# Mutating a nanobody against a RelE/ParE family toxin

The target is a type II toxin-antitoxin system RelE/ParE family toxin from Nitrospirota.

Target sequence: MGWEVWLYQSVRGDSPIEAFLDDLPIKARAKCIAYLEALEEHGFELPRSFIAKLRGNIWELRPEWAGTEYRLFYVAMVGRRFVVLHAITKKSQKVKAKDIELAEARHNEILERWHHETTPPIRPRTE

Starting nanobody: EVQLVESGGGTVQPGGSLRLSCEVSGTISGINILGWDRQAPGKQRELVATITRYGRAGYADSVKGRFAISRDKDKNTVYLEMNNLKPEDTAVYYCDVYSLDIRTGRDTHSWGQGTQVTVSS

Folding the sequences together gives this model.
């Protein structure tokens, strides 16, 4: 039984993760998407070179292309869903605290918006 | 070992269309990305289009809106529909596959022998 991958969606209906992916070089974008597909298939069974736990409930997916490292931060939620909260191009050896904090803030925002009748707090990764 | 065989190349007039096909044989496992590259005489090989396992496509700016990549998951076949062809699209087109073995972390990148596309007035 696989997982579903969903993306954080702002109150205005925008997805910062989709914007991030659309701005990447074509092969880097393809690599990030393929990693998300692997997350859907394997979940927590992916090796440590692919995923790592950061703090609290926040995990990172670790795609790499041509020496450039990317990080997609996600959380597991009810219904066998992973929700991608934030995405970065990693510019140093360490993930910055501000990026983990943004992921945590978006997770809390999703929880606060979960039962609203307006714009849903998450959208499916695929069409 | 993966083998790739391209077909569907040819000569067309500017504004014309072609559909390339690529049959991929052998085992594709793990993380995989299929796609098309091209190489014009005297130029570096360049990426044209990519497609993921679930059909998410990506395109080079030079072909966006004119080319469409697709795959048939049942037959391991990749297609490139090329519309409104221009002389600068003239090149040998290569089907390719990138695979990353989840268990070992080992990757491979394979290309076919290519198919010639010529756009001439």

All structures and binding changes here are computational predictions, and none has been checked by measurement.

## The three loops along the target helix

The first mutant carries N32Y, at a CDR1 position with no steady target contact. It is predicted to associate less readily than the reference, meaning the best design so far, here the starting nanobody. Its pose is uncertain, so contacts cannot explain the loss, and N32 stays.

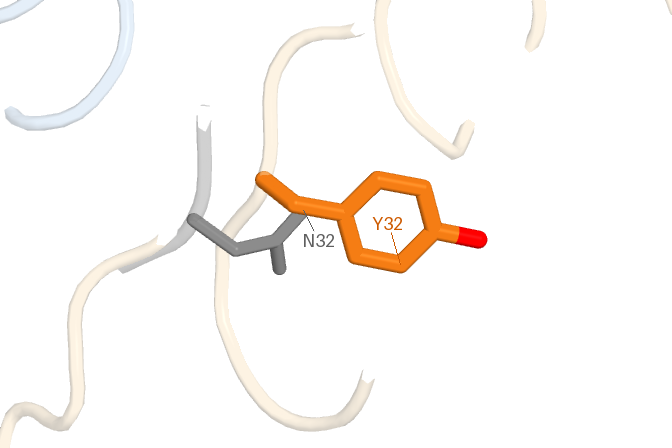
Binder mutation N32Y, with the old side chain gray and the new one orange; target residues, blue in close-ups, are too distant to appear here. Throughout, dashed lines are the polar contacts of just the one model drawn; the discussion ignores those that don't recur across predictions.

I31W changes a CDR1 isoleucine that rests against target A34, Y35, A38 and F50. The mutation is predicted to be highly detrimental to binding. No reliable pose emerges, but tryptophan may be too large to sit so close to the helix. I31 stays.

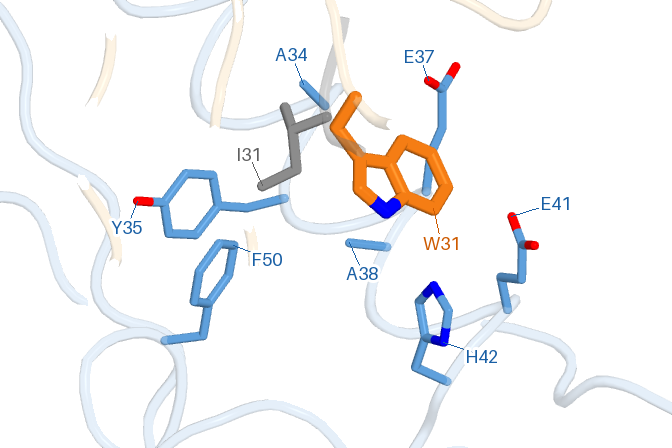
Binder mutation I31W, with target A34, Y35, A38 and F50.

R53D reverses the charge of a CDR2 arginine that forms a salt bridge with target E41. The computed outcome is a loss of binding. The mutant cannot be placed confidently, but aspartate would presumably turn attraction into repulsion, and R53 is kept.

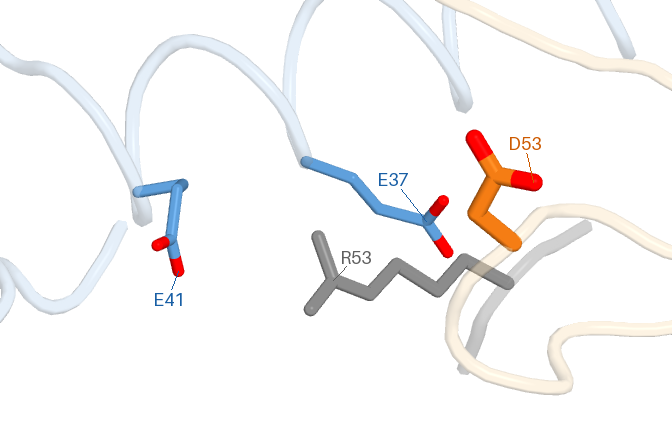
Binder mutation R53D, with target E37 and E41.

In CDR3, I102R replaces an isoleucine nestled among target H42, L46, P47 and F50. In the model, it appears to impair binding severely. The pose is unresolved, though burying a charge in this largely nonpolar patch is probably costly. I102 remains.

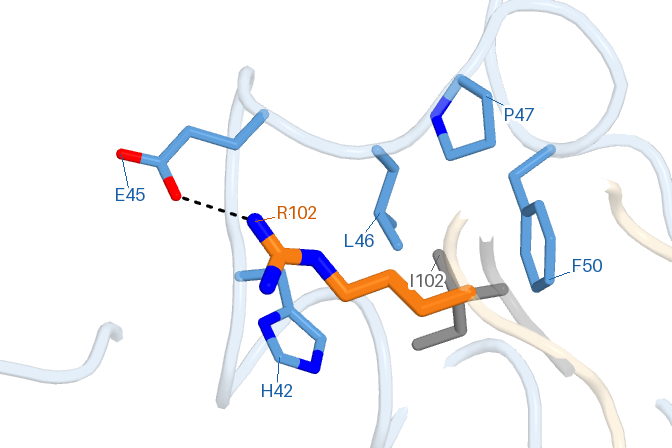
Binder mutation I102R, with target H42, L46, P47 and F50.

## CDR2 and the start of the helix

R56I replaces a CDR2 arginine that touches target I33 and lies near target R29 and R125. Predicted binding is greatly enhanced, and this mutant becomes the reference. Isoleucine still lies against target I33, so the gain probably comes from removing a positive charge beside two target arginines while preserving nonpolar contact.

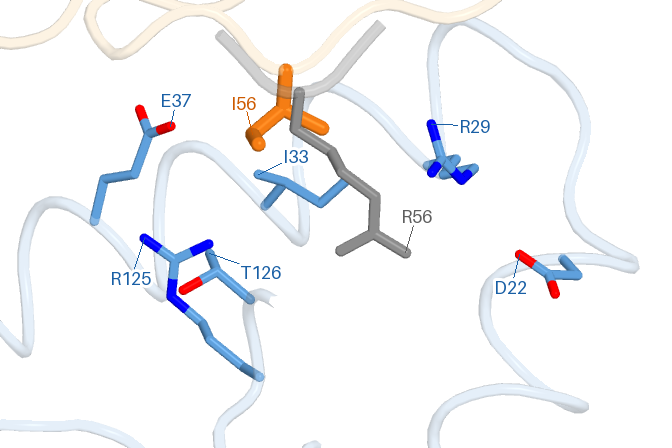
Binder mutation R56I, with target R29, I33 and R125.

G58L adds a side chain where a CDR2 glycine only grazes target I26 and R29. Modelled binding afterwards is about the same, so G58 stays. Leucine reaches target I26, R29 and A30, and binder L100 picks up target A34. However, binder T50 leaves target I26 and K27, and binder A57 loses its backbone hydrogen bond to target R29. The gains and losses may cancel.

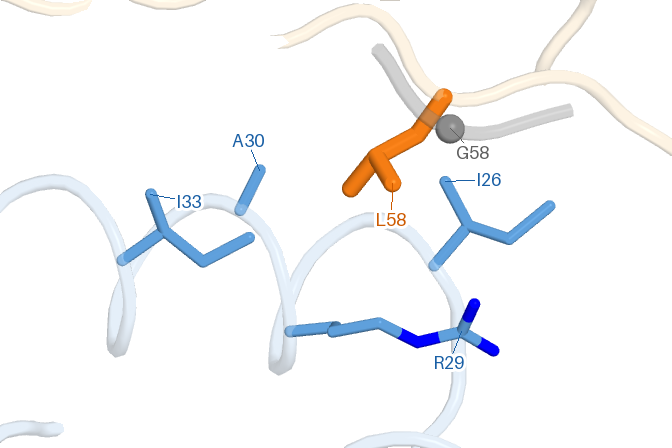
Binder mutation G58L, with target I26, R29, A30 and I33.

T50I alters the CDR2 threonine that leans on target I26 and K27. This mutant is expected to associate far less readily than the reference and is dropped. Without a dependable pose the cause is unclear; the site may need threonine's smaller size or its hydroxyl.

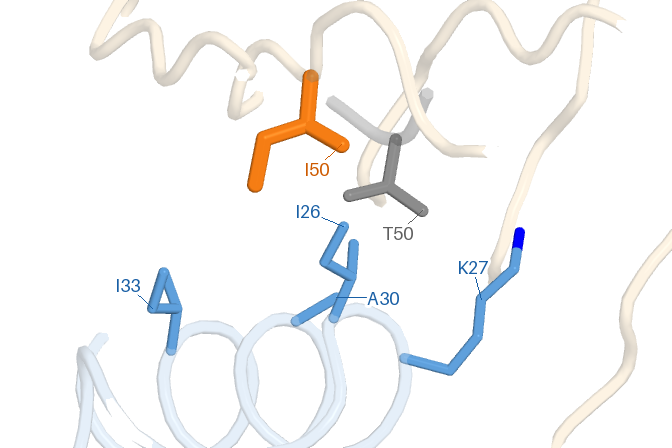
Binder mutation T50I, with target I26, K27, A30 and I33.

## The flanks of CDR3

D96R replaces the CDR3 aspartate that makes a salt bridge with target K27. The prediction is that it harms binding, so D96 is retained. Arginine puts a positive charge beside that lysine, and binder T50 loses contact with target I26 and K27. Repulsion in place of an ion pair is the likely cause.

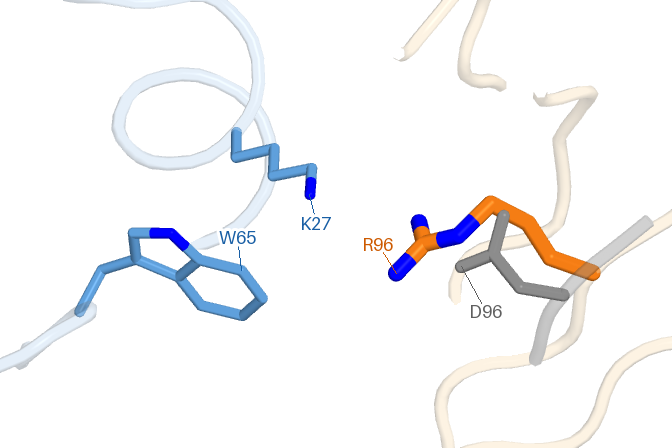
Binder mutation D96R, with target K27 and W65.

D107P changes a CDR3 aspartate with no persistent target contact in the reference. The predicted outcome is a loss of binding, and D107 stays. Proline makes no steady contact either, while binder I102 loses touch with target H42. Because proline restricts the backbone, it may reshape the loop and disturb residues that do reach the target.

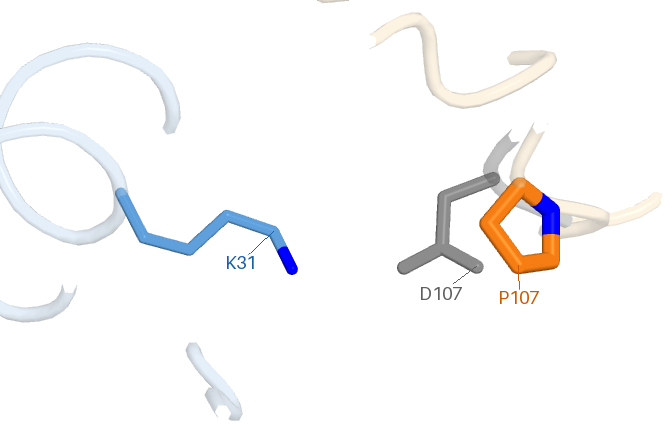
Binder mutation D107P, with target K31.

## Around target I33, and the tip of CDR3

I56F puts an aromatic ring in place of the CDR2 isoleucine resting on target I33. It appears to have little effect on computed binding, so I56 is kept. Phenylalanine touches target R29 and I33, binder T52 gains target A30, and binder Y54 gains a backbone hydrogen bond to target E37. Meanwhile, binder T50 loses target I26, and binder A57 its bond to target R29. The tie between two different hydrophobic residues supports the idea that removing the positive charge matters most here.

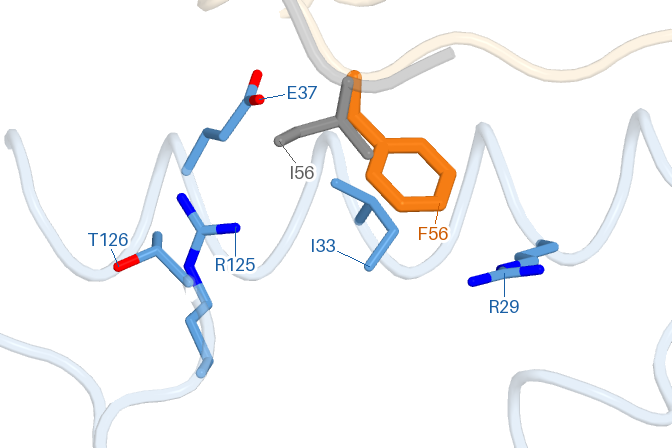
Binder mutation I56F, with target R29, I33, E37 and R125.

T104M changes a CDR3 threonine that has no lasting contact with the target. Predicted binding is essentially preserved, and the reference stands. Methionine also finds no steady partner. Binder L100 gains target A34 and binder G105 a backbone hydrogen bond to target S49, but these apparently add little.

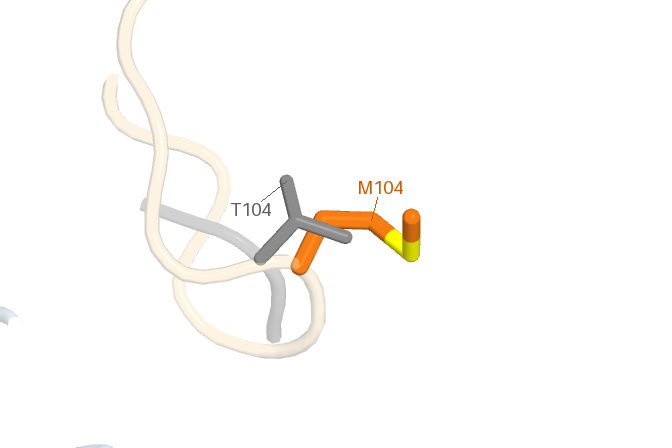
Binder mutation T104M, with no target residue near enough to draw.

T52Q lengthens a CDR2 residue that touches target I33 and hydrogen-bonds to target E37. Binding is predicted to be much weaker, so T52 stays. Glutamine contacts target A30 and I33 and bonds to the A30 backbone, and binder I31 gains target E37. Yet position 52 loses its own bond to E37. Also gone are binder T50's contact with target I26 and the hydrogen bonds from binder Y54 and A57 to target E41 and R29, respectively. The longer side chain probably unsettles much of CDR2.

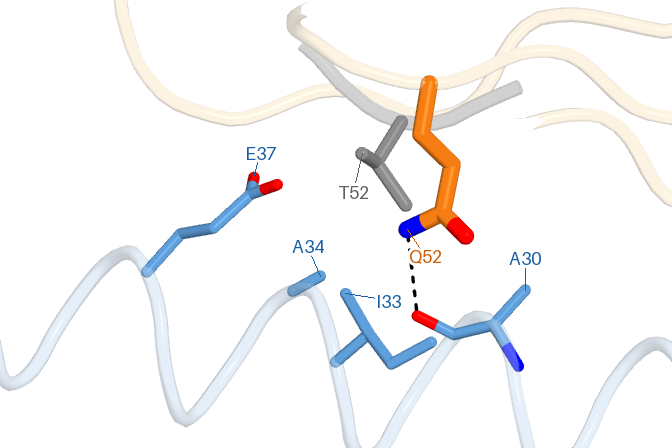
Binder mutation T52Q, with target A30, I33, A34 and E37.

## CDR1 and CDR2 on the helix face

I31W returns, now in the reference carrying R56I, where binder I31 touches target A34 and A38. The mutant is predicted to associate less readily and is set aside. Tryptophan lies against target E37, A38, E41 and H42, with a hydrogen bond to H42, but no longer touches A34. Both results at this position suggest that a compact fit over the target's alanines is worth more than a wider reach.

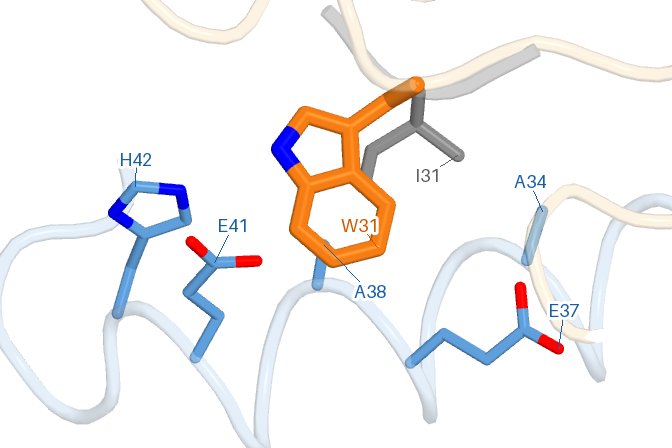
Binder mutation I31W, with target A34, E37, A38, E41 and H42.

I33Y changes the binder's own I33, a CDR1 residue seated on target A30, K31 and A34. It is expected to be strongly detrimental to binding, and isoleucine is retained. Tyrosine keeps target A30 and K31 but loses A34, suggesting that its long, flat ring fits this surface poorly.

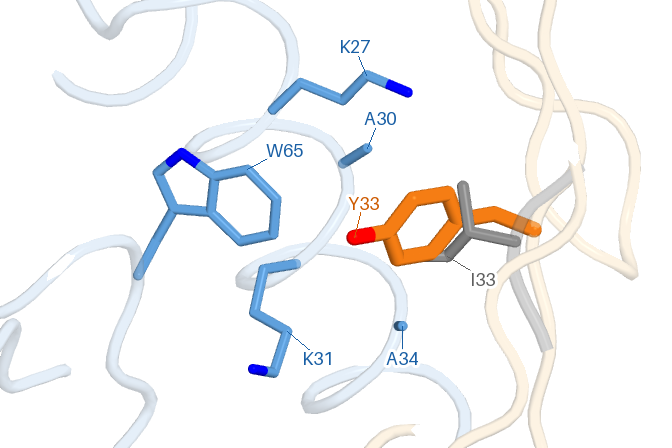
Binder mutation I33Y, with target A30, K31, A34 and W65.

Y54G removes a CDR2 side chain that lies against target E37 and hydrogen-bonds to target E41. The computed outcome is a gain in binding, and Y54G joins R56I in the new reference. Glycine makes a backbone hydrogen bond to target E37. Its small size and flexibility may let the loop settle more comfortably against the helix. The bond alone may not explain the gain, since it also appears in the I56F mutant.

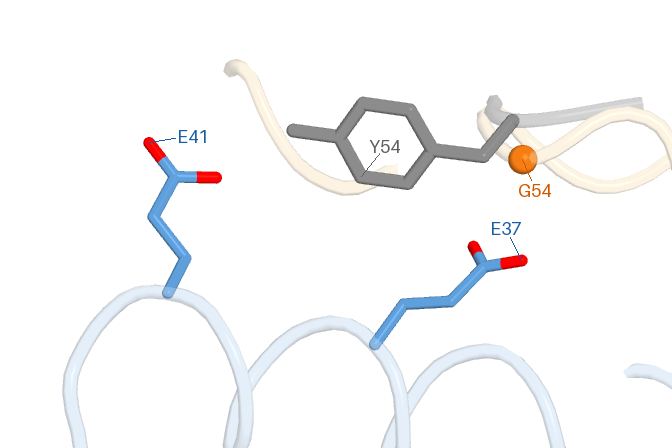
Binder mutation Y54G, with target E37 and E41.

## The edge of the CDR3 contact

R103A trims a CDR3 arginine that has no steady partner on the target. In the model it appears to leave binding about unchanged, so R103 stays. Alanine has no partner either, which suggests that this side chain contributes little to the interface.

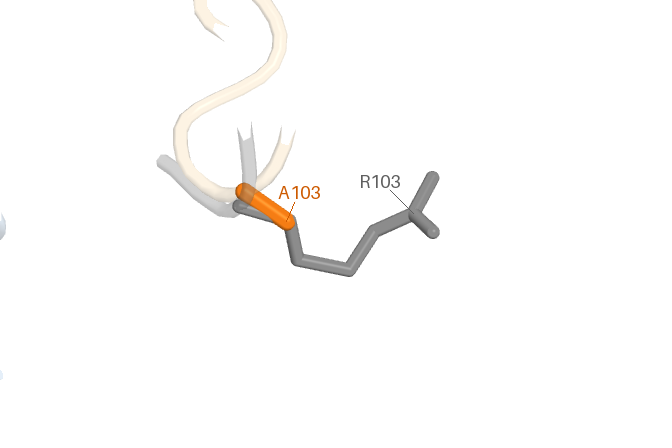
Binder mutation R103A, with no target residue near enough to draw.

G105D replaces a CDR3 glycine that just brushes target S49. Predicted binding is roughly preserved, and the mutation is not carried forward. Aspartate hydrogen-bonds to target S49, but such a bond may do little more than replace those both groups make with water.

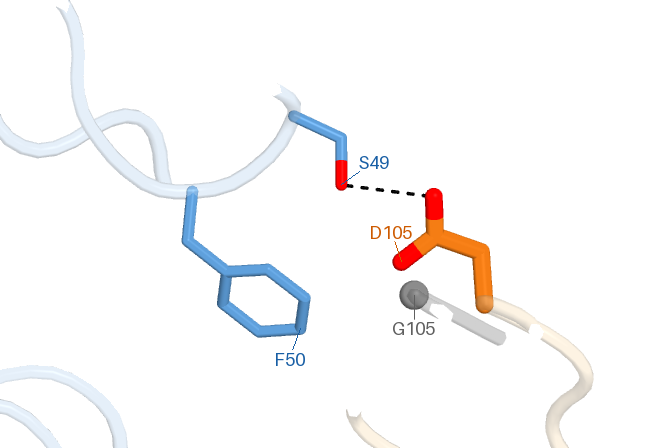
Binder mutation G105D, with target S49 and F50.

## The whole interface

The best design overall carries R56I and Y54G. It is predicted to bind far better than the starting nanobody, and its interface is modelled with confidence.

Final nanobody: EVQLVESGGGTVQPGGSLRLSCEVSGTISGINILGWDRQAPGKQRELVATITRGGIAGYADSVKGRFAISRDKDKNTVYLEMNNLKPEDTAVYYCDVYSLDIRTGRDTHSWGQGTQVTVSS

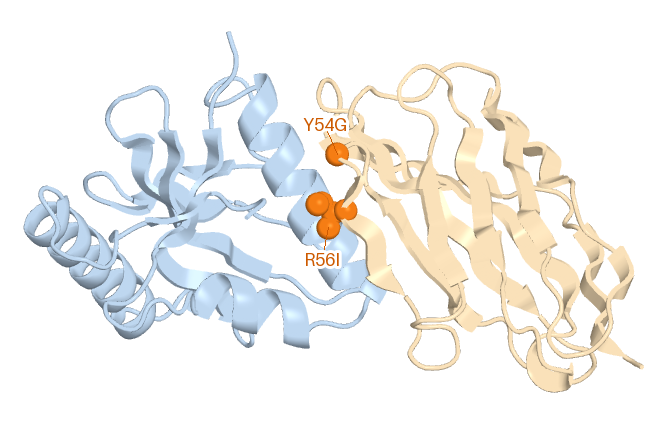
The final complex, with the target pale blue, the binder pale orange, and the changed positions R56I and Y54G as orange spheres.

The predictions favor compact nonpolar side chains along the target helix: binder I31 over target A34 and A38, and binder I33 over target A30, K31 and A34. Binder position 56 suits an uncharged hydrophobic residue, isoleucine or phenylalanine, against target I33, while binder I102 suits the patch formed by target H42, L46 and F50. Binder L47, Y98 and L100 add further packing, though no mutant probes them.

The favored charges are complementary, with binder R53 facing target E41 and binder D96 facing target K27. In the final model, binder D107 also pairs with target K31. Small residues are preferred where CDR2 meets the helix: binder T50 beside target K27, and binder T52 and G54 hydrogen-bonding to target E37. The mutations at binder positions 58, 103, 104 and 105 make little predicted difference.

On the binder, the predictions argue against large aromatics at 31 and 33, bigger side chains at 50 and 52, arginine at 56 or 102, charge reversal at 53 or 96, and proline at 107.